The target is a DUF4265 domain-containing protein from Actinomycetes, possibly just one domain of it. The site spans several strands, their neighbouring loops and one side of a helix, and the binder is a helical minibinder of 69 residues.

Target sequence: MSSETSSAPSGGESAPAGKPERLYKVAFDLPDETAEWAHASSERLWTGKTSVQMEVQVRNTPFYMKGIAFGDIVRVRADHERRELVFEEFVSEAGHSTVRVIIKDDDAKDAIDAMLRSFECSWEIDTTGYLWAIDVPPHVDYAPMRVALLRVADEGKIGIEEGALARAHRDGLGLSESDR

Starting design: SLLEKLGFTEESKEELKTEEGLSKYKRRIYEMYRNGEITLDEYIYFMHFLRNIPLFSYEEILRDVVYGR

The predicted pose of the binder on its target:
Amino acid sequence: MSSETSSAPSGGESAPAGKPERLYKVAFDLPDETAEWAHASSERLWTGKTSVQMEVQVRNTPFYMKGIAFGDIVRVRADHERRELVFEEFVSEAGHSTVRVIIKDDDAKDAIDAMLRSFECSWEIDTTGYLWAIDVPPHVDYAPMRVALLRVADEGKIGIEEGALARAHRDGLGLSESDR
Amino acid sequence: SLLEKLGFTEESKEELKTEEGLSKYKRRIYEMYRNGEITLDEYIYFMHFLRNIPLFSYEEILRDVVYGR
């Protein structure tokens, strides 16, 4: 009986929410080199269940793990000694990329914030304030964004790490180069 | 208090178990920062708090992810 309530004005700002998706943490064990500078043996990410048992979808952007992006499907295992879910294997991408920025000059923070908003990216900032983890969604043309980021990096104001580039974002970079 | 500014209550914990609820609080925190209601340090603190809040026991995880469906 869903039609009776629809006589009310559709004045709500949000559409009716779909089925709530519960989020579970998964530990991604870090390689020794990464673990050393991150001061952590693993990084935990929020994930949602998929229709395939033991496969989950990543629902935030890593600060440290390489090769993983928002939306990626991964396989996990239950680790009874650690009492947590642990990443085992990458399964597939959803077209998001992970780019990280290390702020070297505080003057760059406002420029990076404005740039990310103009390209419609989402980001998180770590506890230091200087490591920014950026989600580049599939609809964003990464080529001009990369050019803009590299210009700030050339001034010595940031460092850039492309933690995981989706197929379409990589292809877009190749199309820019093929113009020559 | 800072949590009162955010509108965080005991019922908020149940909301945070879903992506919709988590997104609501993330948007609220970001808007407060952009509007000057909280500082950058407060924004980072709240985002870190949300990222690390323990919501499910291991037994609940087993039930929902391993044995569920």

All structures here are predicted, and every change in binding is a computed estimate, not a measurement.

The first step evaluates E19K+Y30I+R69N, and this binder is predicted to bind more weakly than the starting design. Binder Glu19 forms a salt bridge with target Arg59; lysine puts a like charge there, though it gains a bridge to target Glu13. Ile30 loses the tyrosine's packing on target Trp123, while position 69 only grazes the target either way. Both the charge clash and the lost packing could contribute.

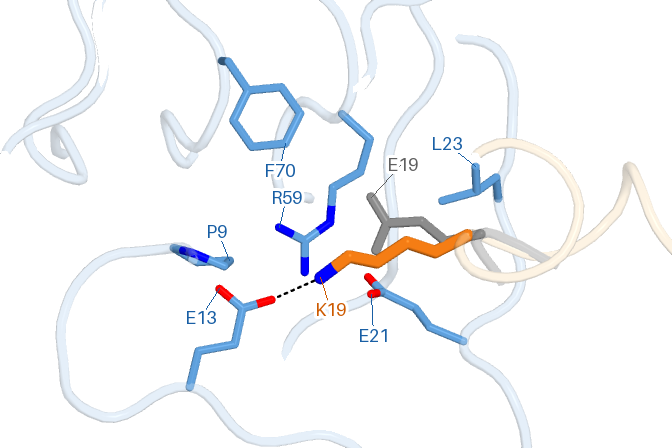
E19K near target Glu13, Glu21, Leu23 and Arg59, with the old side chain gray, the new one orange and target residues blue. These views use one predicted model apiece and draw its polar contacts as dashes; only those that persist from model to model count as bonds in the text.

Versus the running best, H48S+R51Y+V66N is predicted to bind far worse. Binder Arg51 pairs with two target acids, Glu43 and Glu124. Tyrosine hydrogen-bonds to target Asn60 and Glu124 but cannot supply the charge, a plausible cause of the drop. Ser48 also gives up most of the histidine's contact with target Thr127, while Asn66 keeps the valine's contacts.

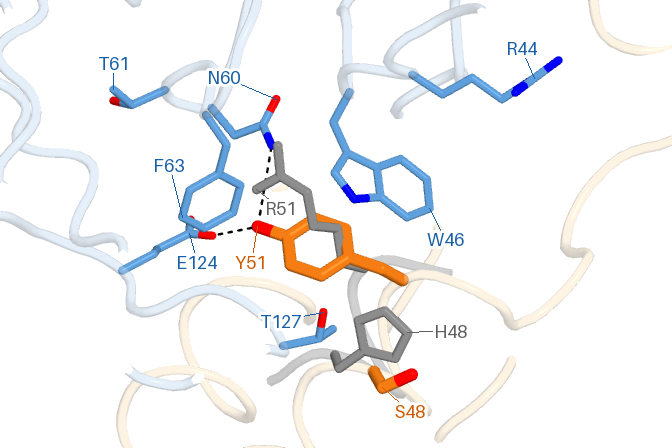
R51Y and H48S with target Trp46, Asn60, Phe63, Glu124 and Thr127.

Once I53P+F56V is introduced, the binder becomes a much weaker one in the model. In the binder's loop, Pro53 gains packing on target Trp46, but Val56 reaches only target Tyr24, whereas phenylalanine also covers Arg22. Binder Asn52 loses its backbone hydrogen bond to target Lys25, so the loop may sit less well.

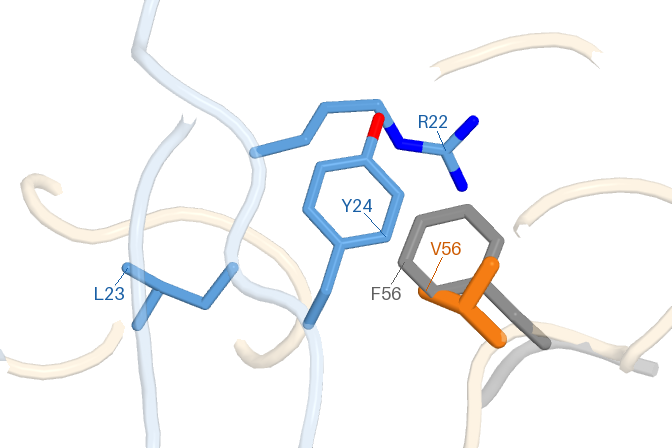
F56V beside target Arg22, Leu23 and Tyr24.

With K17V+E19D+I53V, the predicted affinity for the target falls. Val17 removes a like charge near target Arg22 and keeps the backbone bond to target Leu23. Asp19 retains the bridge to target Arg59 but loses the backbone bond to target Glu21. Val53 stays peripheral, yet binder Asn52 again lets go of target Lys25. The lost backbone bonds may outweigh the relief from repulsion.

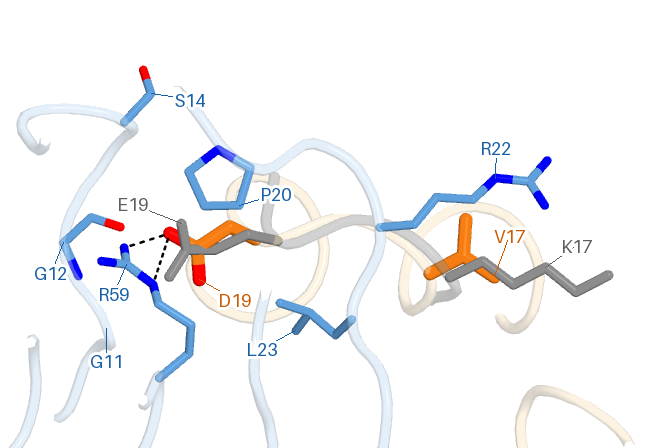
E19D and K17V near target Pro20, Arg22, Leu23 and Arg59.

The next step evaluates Y58H+R63Y, giving weaker predicted binding than the running best. Binder Tyr58 hydrogen-bonds to target His80 and packs on His80, Arg83 and Glu84. The smaller histidine keeps the bond but packs only on Arg83. Tyr63 removes a positive charge near target Arg22 without making a stable contact, so reduced packing at 58 is the likelier cost.

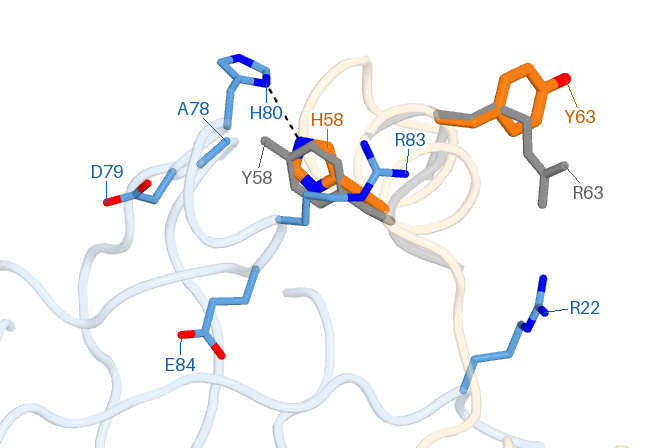
Y58H and R63Y with target Arg22, His80, Arg83 and Glu84.

Versus the running best, E20Q+V65F is expected to bind worse. Gln20 gains packing on target Pro20, where glutamate has no lasting contact. Binder Val65 rests on target Tyr24, Lys49 and Leu85, and phenylalanine extends this to Met54 and Val56. Elsewhere, binder Arg34 loses its bridge to target Asp113. The added contacts do not explain the result, though the ring may be too bulky.

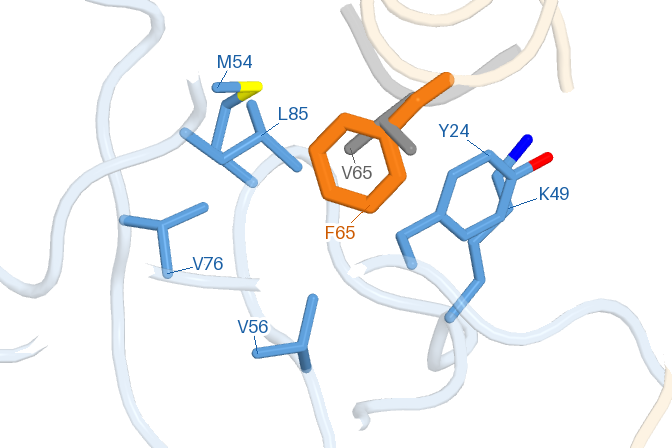
V65F among target Tyr24, Lys49, Met54, Val56 and Leu85.

Once E20Q+H48N is introduced, the binder becomes a tighter one by prediction, and both changes are carried forward. Gln20 again meets target Pro20, and Asn48 packs on target Thr127 as histidine does. Binder Tyr43 and Met47 now pack on target Ile125 and Glu124, respectively. Binder Arg51 trades its bonds to target Glu43 and Thr61 for one to the Ile125 backbone, and the bridge from binder Arg34 is lost again. A closer fit along this strand may explain the gain, but neither change is tested alone.

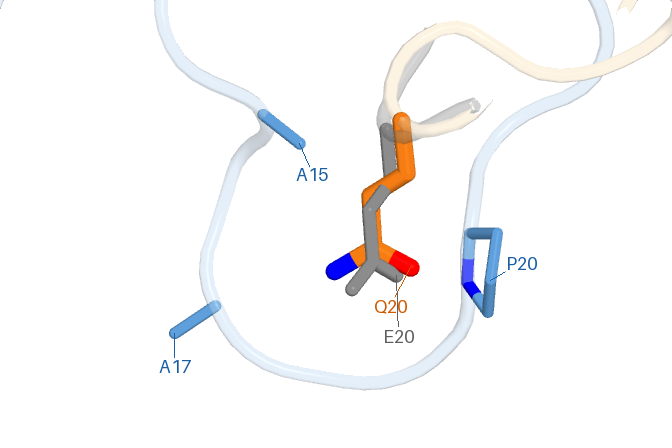
E20Q near target Ala15, Ala17 and Pro20.

With K26M+G68D, the modelled affinity falls. Met26 exchanges the lysine's salt bridge with target Glu124 for packing on target Trp46, and Asp68 adds a bridge to target Lys49. Binder Ile44 comes off target Ile125. That lost hydrophobic contact may matter, but with several contacts gained, the cause is unclear.

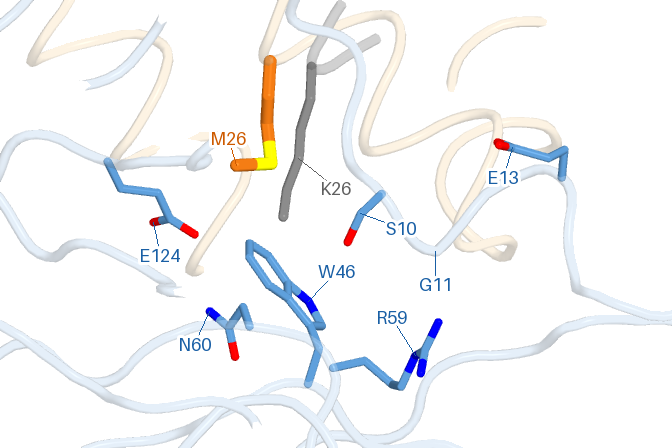
K26M near target Trp46, Arg59, Asn60 and Glu124.

Evaluated next, Y43F+L62Q is predicted to bind far more weakly than the running best. Phe43 still packs on target Ile125, while Gln62 replaces leucine's packing on target His80 with a hydrogen bond, perhaps a poor trade where water competes for it. Binder Ile44 also leaves target Thr127, and binder Lys26 leaves target Glu124. These shifts do not clearly account for so large a drop.

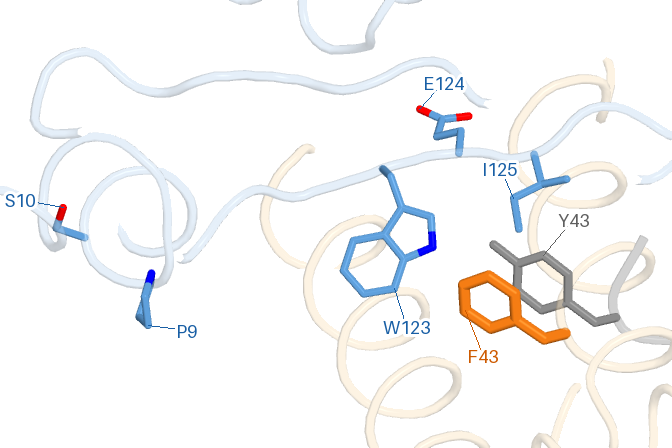
Y43F beside target Trp123, Glu124 and Ile125.

Versus the running best, R27P+F56H is computed to bind worse. His56 stays on target Tyr24 and swaps packing on Arg22 for hydrogen bonds to Arg22 and the Leu23 backbone. Pro27 gives up only glancing contacts, but proline inside a helix can distort it. That could be why binder Ile44 and Leu62 lose their packing on target Ile125 and His80.

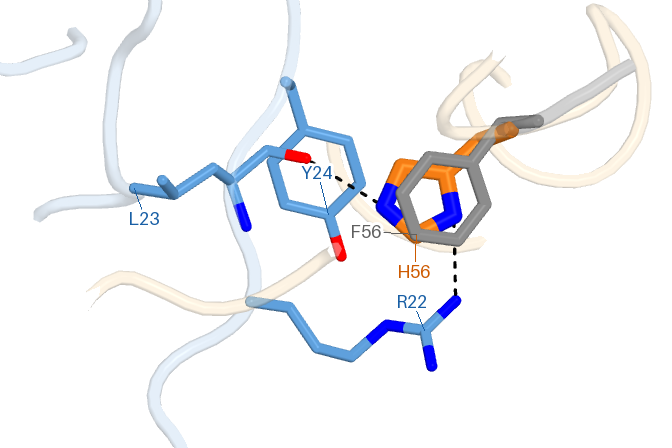
F56H beside target Arg22, Leu23 and Tyr24.

Once R34Y+I61T+D64E is introduced, the binder becomes a weaker one in the model. Tyr34 gains packing on target Arg117, and Thr61 touches target Tyr24 as well as Leu85, though it brings a hydroxyl to a hydrophobic spot. Binder Asp64 hydrogen-bonds to target Tyr24 and makes a backbone bond with Lys49. The longer glutamate loses both for a salt bridge to Lys49, from which binder Val65 slips away. Aspartate's short reach may suit this spot better.

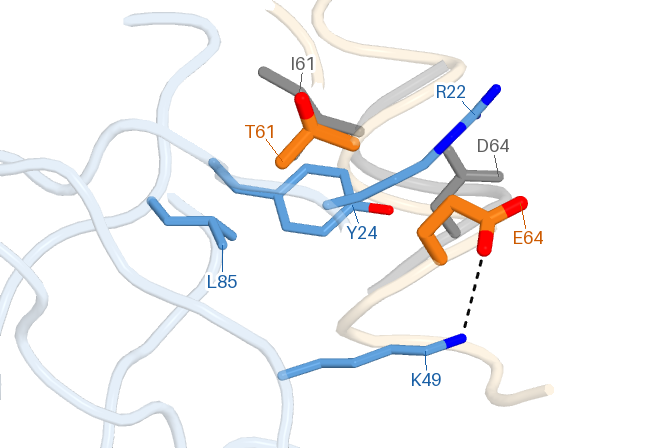
D64E and I61T with target Arg22, Tyr24, Lys49 and Leu85.

With Y30F+F56M+E59R, the predicted affinity falls sharply. Phe30 packs on target Trp123, whereas the tyrosine in the running best lies on target Ala8 and Pro9. Met56 preserves contact with target Arg22 and Tyr24. The clearest loss is the salt bridge from binder Glu59 to target Arg83, which arginine cannot make, so the charge reversal is the main suspect.

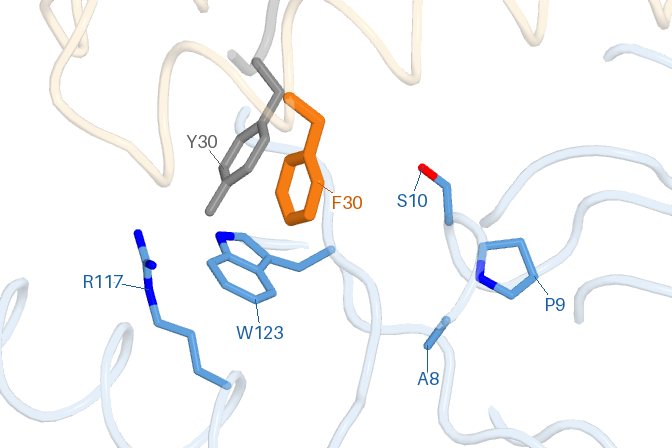
Y30F near target Ala8, Pro9, Arg117 and Trp123.

The following step evaluates K26Q+I61V, which is predicted to bind about as strongly as the running best and is not kept. Val61 still packs on target Leu85. Gln26 touches target Gly11 and drops the bridge to target Glu124, while binder Arg34 and Arg51 regain their bridges to target Asp113 and Glu43, respectively. The lysine's bridge therefore seems dispensable, at least with such compensation.

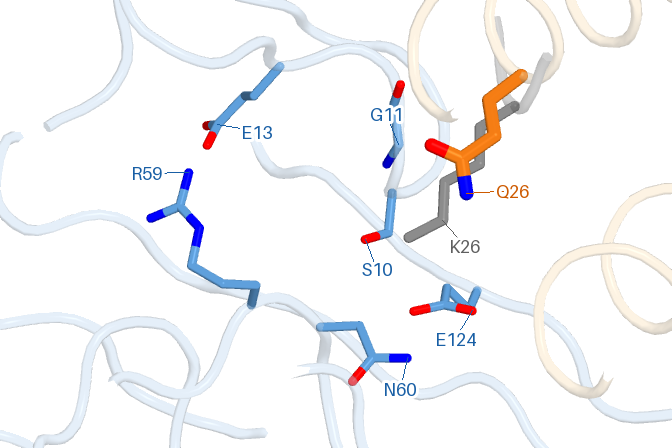
K26Q near target Gly11, Arg59, Asn60 and Glu124.

Versus the running best, Q20R+L50F+Y58M is predicted to bind far worse, and the model cannot place the binder with confidence. The changes remove binder Gln20 from target Pro20, enlarge a side chain that only brushes target Trp46, and take away the tyrosine lying on target His80, Arg83 and Glu84. Losing that ring could be costly, but the new contacts are unknown.

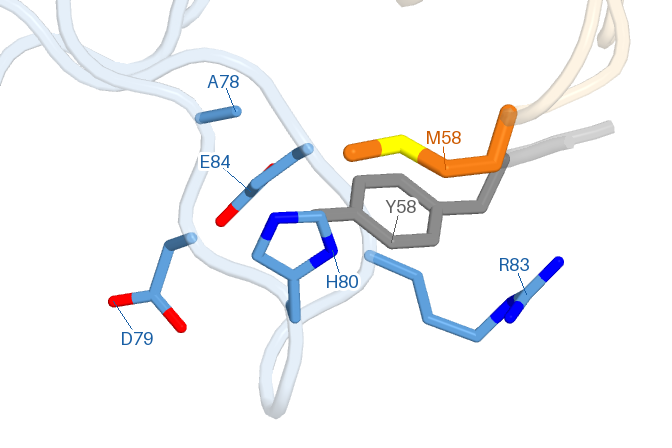
Y58M with target Ala78, His80, Arg83 and Glu84.

Once Q20R+K26Y+D64L is introduced, the binder is expected to become much weaker, and it shifts on the target. Arg20 leaves target Pro20, and Tyr26 trades the bridge to target Glu124 for a hydrogen bond to Trp46. Leu64 packs on target Tyr24 but, like glutamate, loses the aspartate's bonds to Tyr24 and Lys49, and binder Val65 again leaves Lys49. This repetition suggests that Asp64 helps seat its helix.

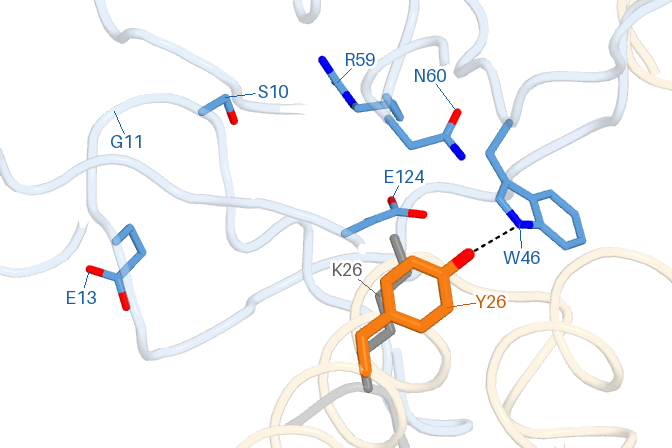
K26Y near target Trp46, Arg59, Asn60 and Glu124.

With L40E+L55G+F56P, the predicted affinity rises, and this design becomes the running best. Glu40 turns a marginal leucine contact into a salt bridge with target Lys109. Gly55 replaces a leucine that by now has no stable contact, and Pro56 packs on target Leu23 as well as Arg22 and Tyr24. Binder Glu14 gains a bridge to target Arg22, and binder Asn48 bonds to the backbone of target Ile125, although binder Lys26 and Tyr43 lose their contacts. Flexible glycine beside rigid proline may let the loop fit more closely, but its share cannot be separated from that of Glu40.

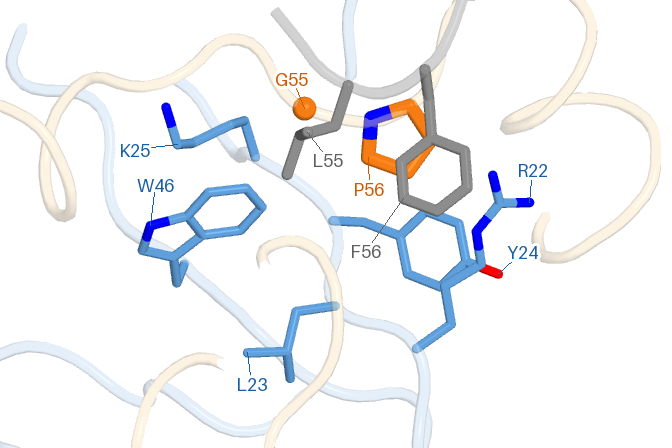
F56P and L55G with target Arg22, Leu23, Tyr24, Lys25 and Trp46.

The best design overall carries E20Q+L40E+H48N+L55G+F56P. It is predicted to bind better than the starting design, with a confidently modelled interface.

Final design: SLLEKLGFTEESKEELKTEQGLSKYKRRIYEMYRNGEITEDEYIYFMNFLRNIPGPSYEEILRDVVYGR

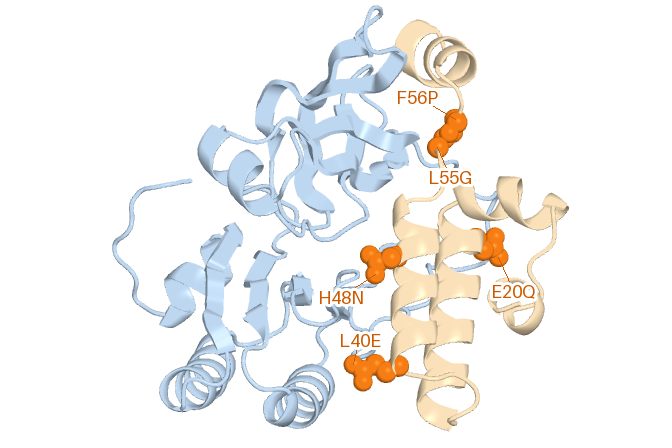
The final complex, with the target pale blue, the binder pale orange and the side chains that differ from the start as orange spheres.

Because the changes come in groups, the preferences at individual positions are inferences. The predictions favor acidic binder residues facing the target's positive charges: Glu19 at Arg59, Glu40 at Lys109, Glu59 at Arg83, and Glu14, Glu60 and Asp64 around Arg22. Binder Arg51 supplies the opposite charge for target Glu43 and Glu124.

They also favor binder Tyr58 against target His80, Arg83 and Glu84, and compact hydrophobic side chains at binder positions 61 and 65 over target Leu85. Binder Asp64 bonds to target Tyr24 and Lys49, binder Ile44 and Asn48 lie along target Ile125 to Thr127, and the binder's Gly55–Pro56 loop brings proline onto target Arg22 to Tyr24.

The predictions argue against positive charge at binder positions 19, 20 and 59, replacing Arg51, Tyr58 or Asp64, a bulky ring at 65, glutamine at 62 and proline within the helix at 27. An extra contact alone is a poor guide, since many designs that gain one are still predicted to bind more weakly.